The target was an archaeal iron transporter, or possibly one domain of it. Its binding site combined helical surfaces with adjoining loops, and mixed exposed nonpolar side chains with charged ones.

Target sequence: MAKCTKCGEEVPAGADLPPQAASYPACPKCWAGWKEYQVIVMNEMRLDMSMPEHRKLLKKHEKVFLGVLKPDGGVSDYTDEDNRKPDEQA

Starting sequence of the 68-residue minibinder: SEEFDLDDNRDMRRLYRILKRLYRENGGDKERVIREARRLRDRSSFKGYSREFVEGWFYYLLDDIAEQ

The two are predicted to dock like this:
Amino acid sequence: MAKCTKCGEEVPAGADLPPQAASYPACPKCWAGWKEYQVIVMNEMRLDMSMPEHRKLLKKHEKVFLGVLKPDGGVSDYTDEDNRKPDEQA
Amino acid sequence: SEEFDLDDNRDMRRLYRILKRLYRENGGDKERVIREARRLRDRSSFKGYSREFVEGWFYYLLDDIAEQ
């Protein structure tokens, strides 16, 4: 039984999950939390889904939120420069 | 004929499976997949979202598929 990458709860078989769950086992509650947060990220960062770098940035936020990537502790990507790779600094 | 709600996980899983199949059938060529996905979009309903927004989601899901 897979465990949620964010909260550690077991992910039930047949749970109603978004398609990205094929890549990372997060539970329905954590995916729902990301769905809400995703809207905030897209609006606050003015993400244009037609732009590959913006899609990469959104994917990294998704991975960080769901505990797949560690939050950035360094300074090389986002901090004061720009939005190009905030999540890779984990 | 087809109806997709981008807010419904079941519809999005169905869309993902279609895109994954197209990705494999087109040898990993994202632009060929996008051309096919546009035809799907044109004959389908995506509730409350613009055609441009829907296409952005095609790219987003394809990027995920390509990383696997």

On the target, D16, L17, P18 and P19 met the binder's first helix. Target Q38, M42, M49, R55, L58, K59 and E62 received the third helix, while target K35 reached toward the binder's N-terminal loop. All structures and changes in binding described here came from computation, and none from measurement. Each trial mutated the template, meaning the best binder up to that point.

Trial 1 tested R13->F + G56->M + Y60->E. R13 had formed a salt bridge with target D16, hydrogen-bonded to the L17 backbone and rested on P19. G56 had grazed target M49 and R55, while Y60 had packed against both, along with L58 and K59, and hydrogen-bonded to E62. The combination was strongly disfavored by the calculation. No reliable binding mode emerged. Replacing an aromatic ring with a carboxylate near target E62 may have contributed, but the mutations were not separated.

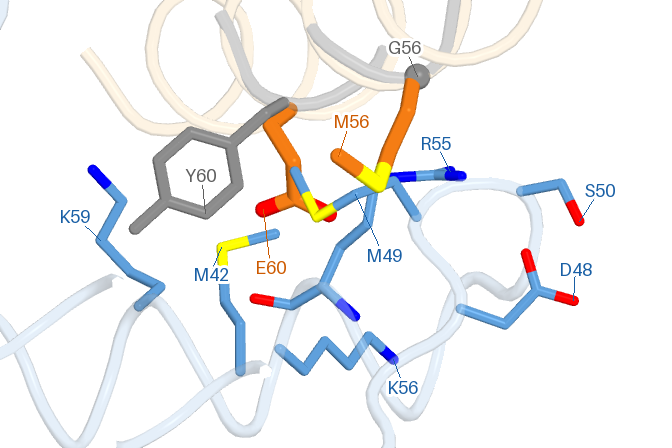
Y60->E and G56->M, overlaid on the template's pose near target M49, R55 and K59, with old side chains gray, new ones orange and target residues blue. The close-ups each come from a single predicted structure, whose polar contacts are dashed; the description keeps to bonds found in a majority of the models.

Trial 2 combined N9->Y + M12->K + D63->V. N9 had lain along target D16, L17 and P18, hydrogen-bonding to the D16 backbone and to K35. M12 had touched target P19, and D63 had paired with target R55. Predicted affinity fell sharply. The binder could not be placed with confidence, and lost hydrogen bonds, nonpolar packing or charge pairing could each have been responsible.

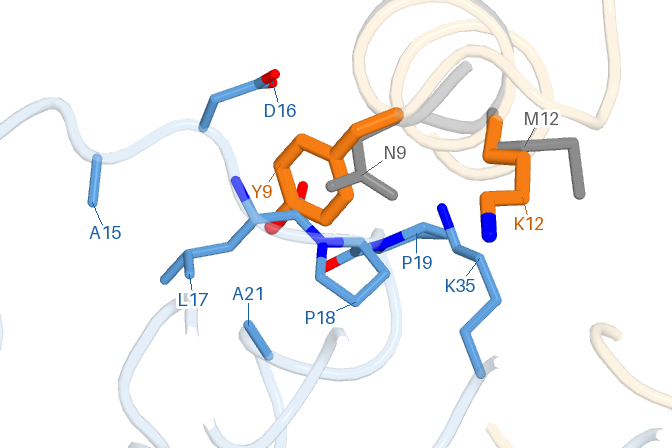
N9->Y and M12->K, overlaid on the template's pose near target D16, P18, P19 and K35.

In trial 3, Y59->E replaced a ring that leaned on target R55. Predicted affinity was essentially unchanged, and the template was kept. E59 still lay against that arginine and added a salt bridge, suggesting that charge pairing roughly compensated for the missing ring.

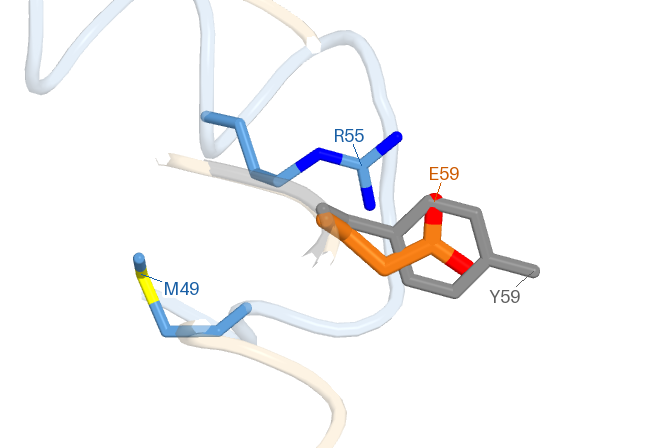
Y59->E beside target M49 and R55.

Trial 4 introduced W57->Q in the third helix, where tryptophan had packed against target Q38. The mutation was expected to enhance affinity and entered the template. Q57 only brushed target Q38 and M42, but binder L6 gained a backbone hydrogen bond to target K35, and binder F53 reached target V39. Binder K30 approached the like charge of target R55, and Y60 left target M49, R55 and K59 for Q20, W34 and Q38. Removing the bulky indole probably let the interface settle differently.

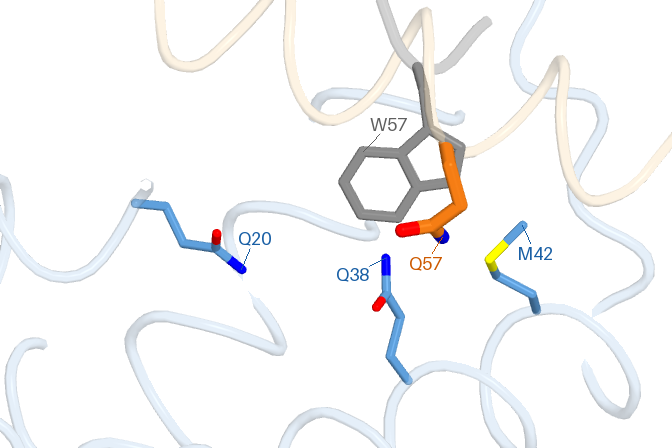
W57->Q among target Q20, Q38 and M42.

Trial 5 examined K47->R at a loop position without persistent target contacts. The calculation was indifferent to it, and lysine stayed. Arginine likewise found no lasting partner, consistent with a conservative change away from the interface.

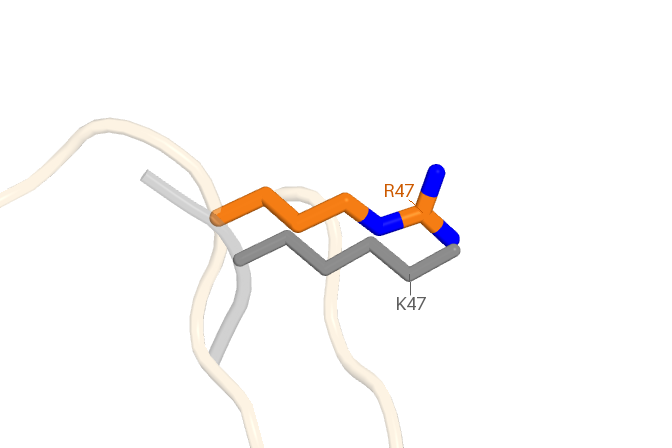
K47->R, with no target residue near enough to be drawn.

In trial 6, N9->S shortened a side chain that hydrogen-bonded to the target D16 backbone and touched L17 and P18. The variant was expected to be a weaker binder. Serine contacted target D16 and L17 but lacked the hydrogen bond and the P18 contact. Asparagine's longer reach apparently mattered more than a new contact between binder F53 and target K35.

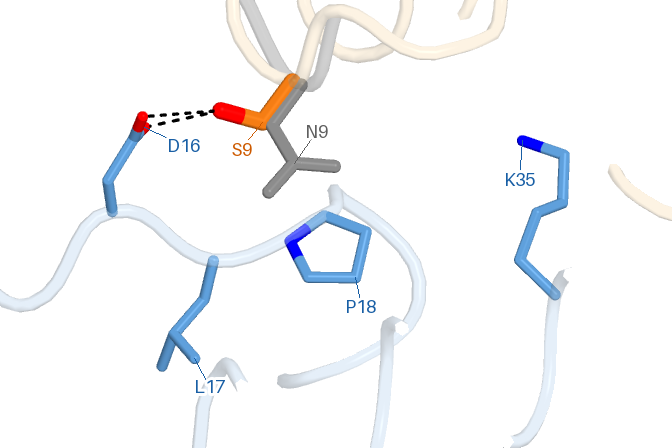
N9->S beside target D16, L17, P18 and K35.

Trial 7 tested Y60->N. In this template, tyrosine hydrogen-bonded to target Q20, W34 and E62 and packed against Q20, Q38 and E62. The mutation was expected to reduce affinity. N60 made only glancing contact with target Q38, M49 and L58, and binder D64 lost its hydrogen bond to target S23. The small amide probably could not fill the space left by the ring.

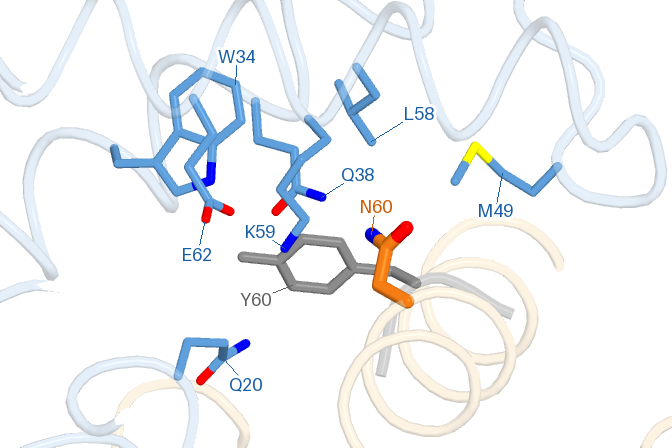
Y60->N with target Q20, W34, Q38, M49, L58 and E62.

Trial 8 combined D7->N + Y16->W + Y49->F. D7 had skimmed target K35, Y16 had rested on target P19, and Y49 had no regular partner on the target. Predicted affinity held level, so none was adopted. W16 kept the proline contact, while N7 and F49 remained peripheral. Binder N9 gained a hydrogen bond to target K35 as D64 lost one to target S23, possibly an even exchange.

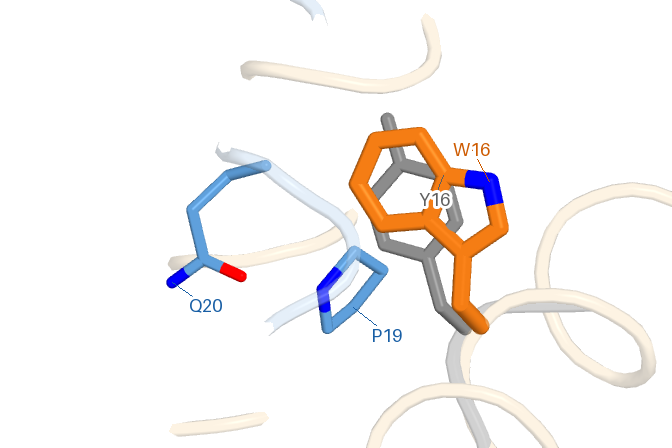
Y16->W beside target P19 and Q20.

In trial 9, Y60->F removed the hydroxyl from the tyrosine that bonded to target Q20, W34 and E62. The calculation neither favored nor disfavored it, and tyrosine was retained. F60 lay against target M49, L58, K59 and E62 without those hydrogen bonds. Alongside the asparagine result, this suggested that the aromatic ring mattered more than its hydroxyl.

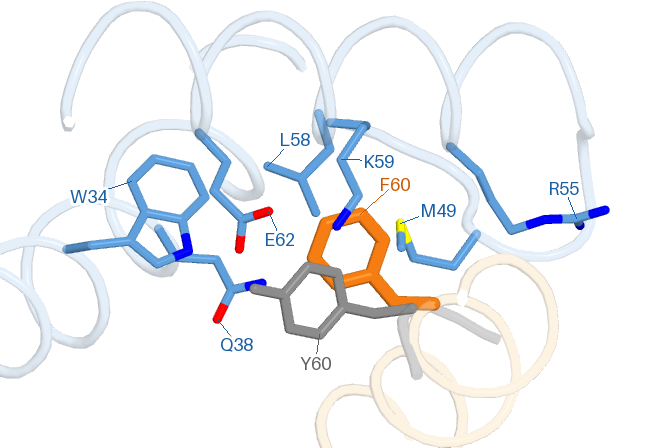
Y60->F among target W34, M49, L58, K59 and E62.

Trial 10 made K30->R in the second helix, where lysine sat near target R55. No appreciable change in affinity was expected, and the template stood. Arginine left a positive charge in the same neighborhood, presumably preserving any repulsion.

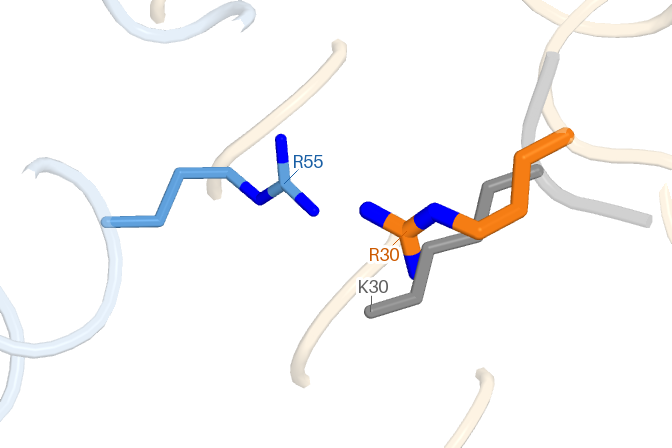
K30->R near target R55.

Trial 11 joined R13->I + Y16->W + L61->F. R13 had bonded to target D16 and the L17 backbone, both R13 and Y16 had touched target P19, and L61 had grazed target P19 and Q20. Predicted affinity rose, and all three mutations were carried forward. I13 and W16 packed against target P19, and F61 against Q20. Binder N9 gained a further hydrogen bond to target D16, while Y60 exchanged target Q20 and W34 for M49 and the L58 backbone. A more nonpolar surround for the proline may have outweighed the lost salt bridge, although this trial isolated no single mutation.

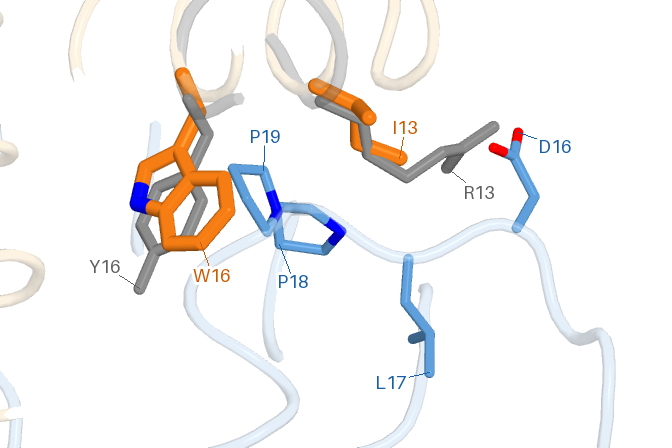
R13->I and Y16->W along target D16, L17, P18 and P19.

In trial 12, L6->T altered the loop residue that made a backbone hydrogen bond to target K35. The variant was expected to be a much weaker binder. T6 touched target P28 instead, binder N9 lost its newly gained bond to target D16, and Y60 lost its bond to the target L58 backbone. The beta-branched threonine may have redirected the loop and disturbed the wider fit.

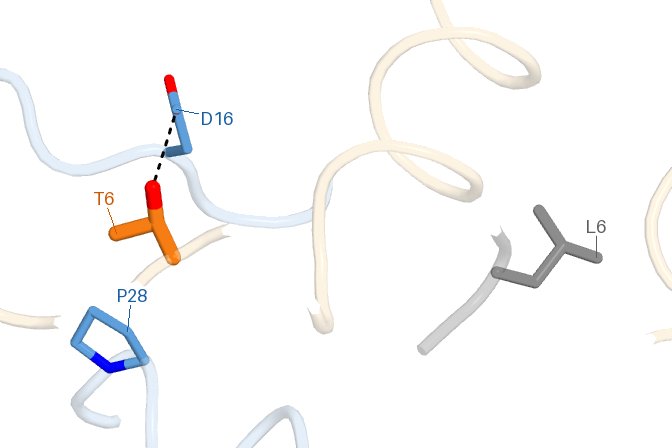
L6->T near target D16 and P28, with the template overlaid on the variant's pose.

Trial 13 tested the reversion F61->L, where the ring had rested on target Q20. It was favored by the calculation and became the template. Leucine kept the same contact, so the contacts offered no clear explanation. The gain in trial 11 had apparently come despite the phenylalanine.

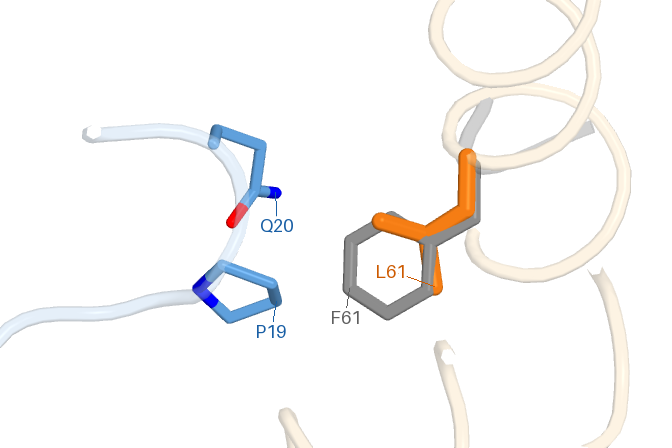
F61->L beside target P19 and Q20.

Trial 14 combined the loop mutations D7->N + D8->S + K47->R. D7 had lightly touched target K35, and the other two had no sustained target contact. Predicted affinity fell steeply. The contacts were unchanged and did not account for this. Because the other mutations had appeared in neutral trials, suspicion fell on D8->S or the joint loss of neighboring negative charges, but neither was tested separately.

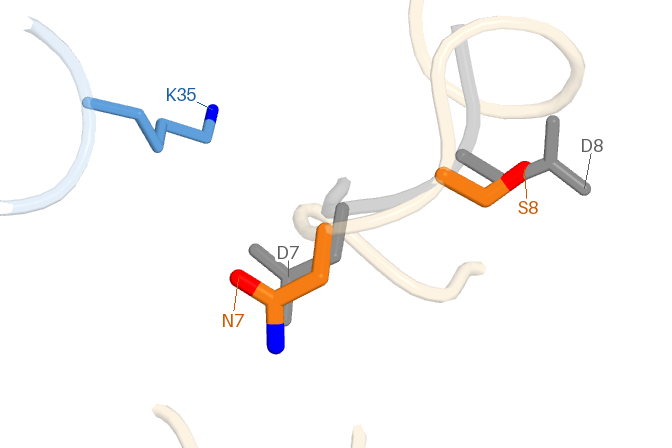
D7->N and D8->S near target K35.

Trial 15 tested the reversion I13->R, where isoleucine had packed against target P19. It was expected to reduce affinity greatly. Arginine still touched the proline and recovered its bonds to target D16 and the L17 backbone. However, binder N9 lost a hydrogen bond to target D16, and Y60 shifted from target M49 and L58 toward Q20 and W34. This single change supported isoleucine as a contributor in trial 11, perhaps because arginine competed with N9 for the aspartate and altered how the binder sat.

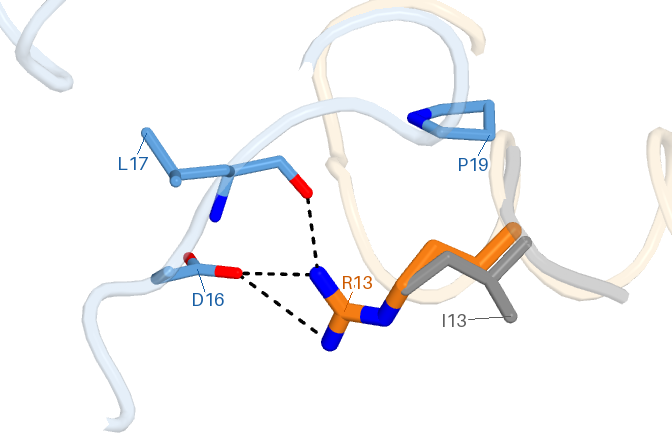
I13->R beside target D16, L17 and P19.

In trial 16, K30->Y removed the positive charge lying close to target R55. The mutation was disfavored by the calculation. Y30 packed against that arginine, but binder Y60 moved from target M49 and K59 toward Q20 and W34. Accommodating the new ring may have cost more than relieving the repulsion returned.

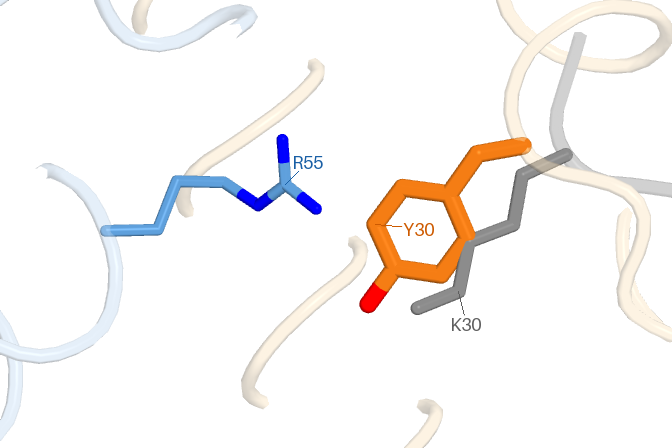
K30->Y near target R55.

The best design overall came from trial 13 and differed from the start by R13->I + Y16->W + W57->Q. Its interface was modelled with confidence, and it was expected to be a much stronger binder than the starting design.

Final sequence: SEEFDLDDNRDMIRLWRILKRLYRENGGDKERVIREARRLRDRSSFKGYSREFVEGQFYYLLDDIAEQ

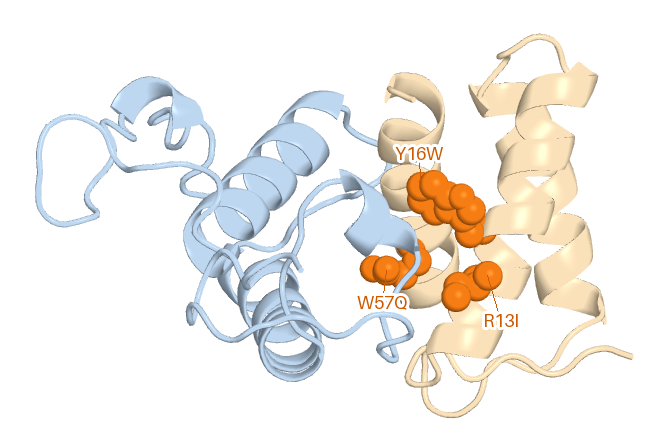
The final complex, with the target pale blue, the binder pale orange, and R13->I, Y16->W and W57->Q as orange spheres.

On the binder's first helix, the predictions favored nonpolar side chains around target P19, supplied by M12, I13 and W16. The evidence was clearest for isoleucine at position 13, whereas tryptophan at 16 was never tested alone. They also favored asparagine at 9, bonding to target D16, and leucine at 6, with its backbone bond to target K35.

On the third helix, the predictions favored an aromatic ring at 60, which ended up against target M49, L58 and K59, with glutamine over tryptophan at 57 and leucine over phenylalanine at 61. Position 59 accepted tyrosine or glutamate beside target R55. Binder F53 covered target V39 and M42, and binder D63 and D64 paired with target R55 and K59, although their individual contributions were not isolated. The calculations argued against serine at 9, asparagine at 60, threonine at 6, tyrosine at 30 and, less certainly, neutralizing both D7 and D8. They also disfavored arginine at 13, where compact nonpolar packing was preferred even at the price of a salt bridge.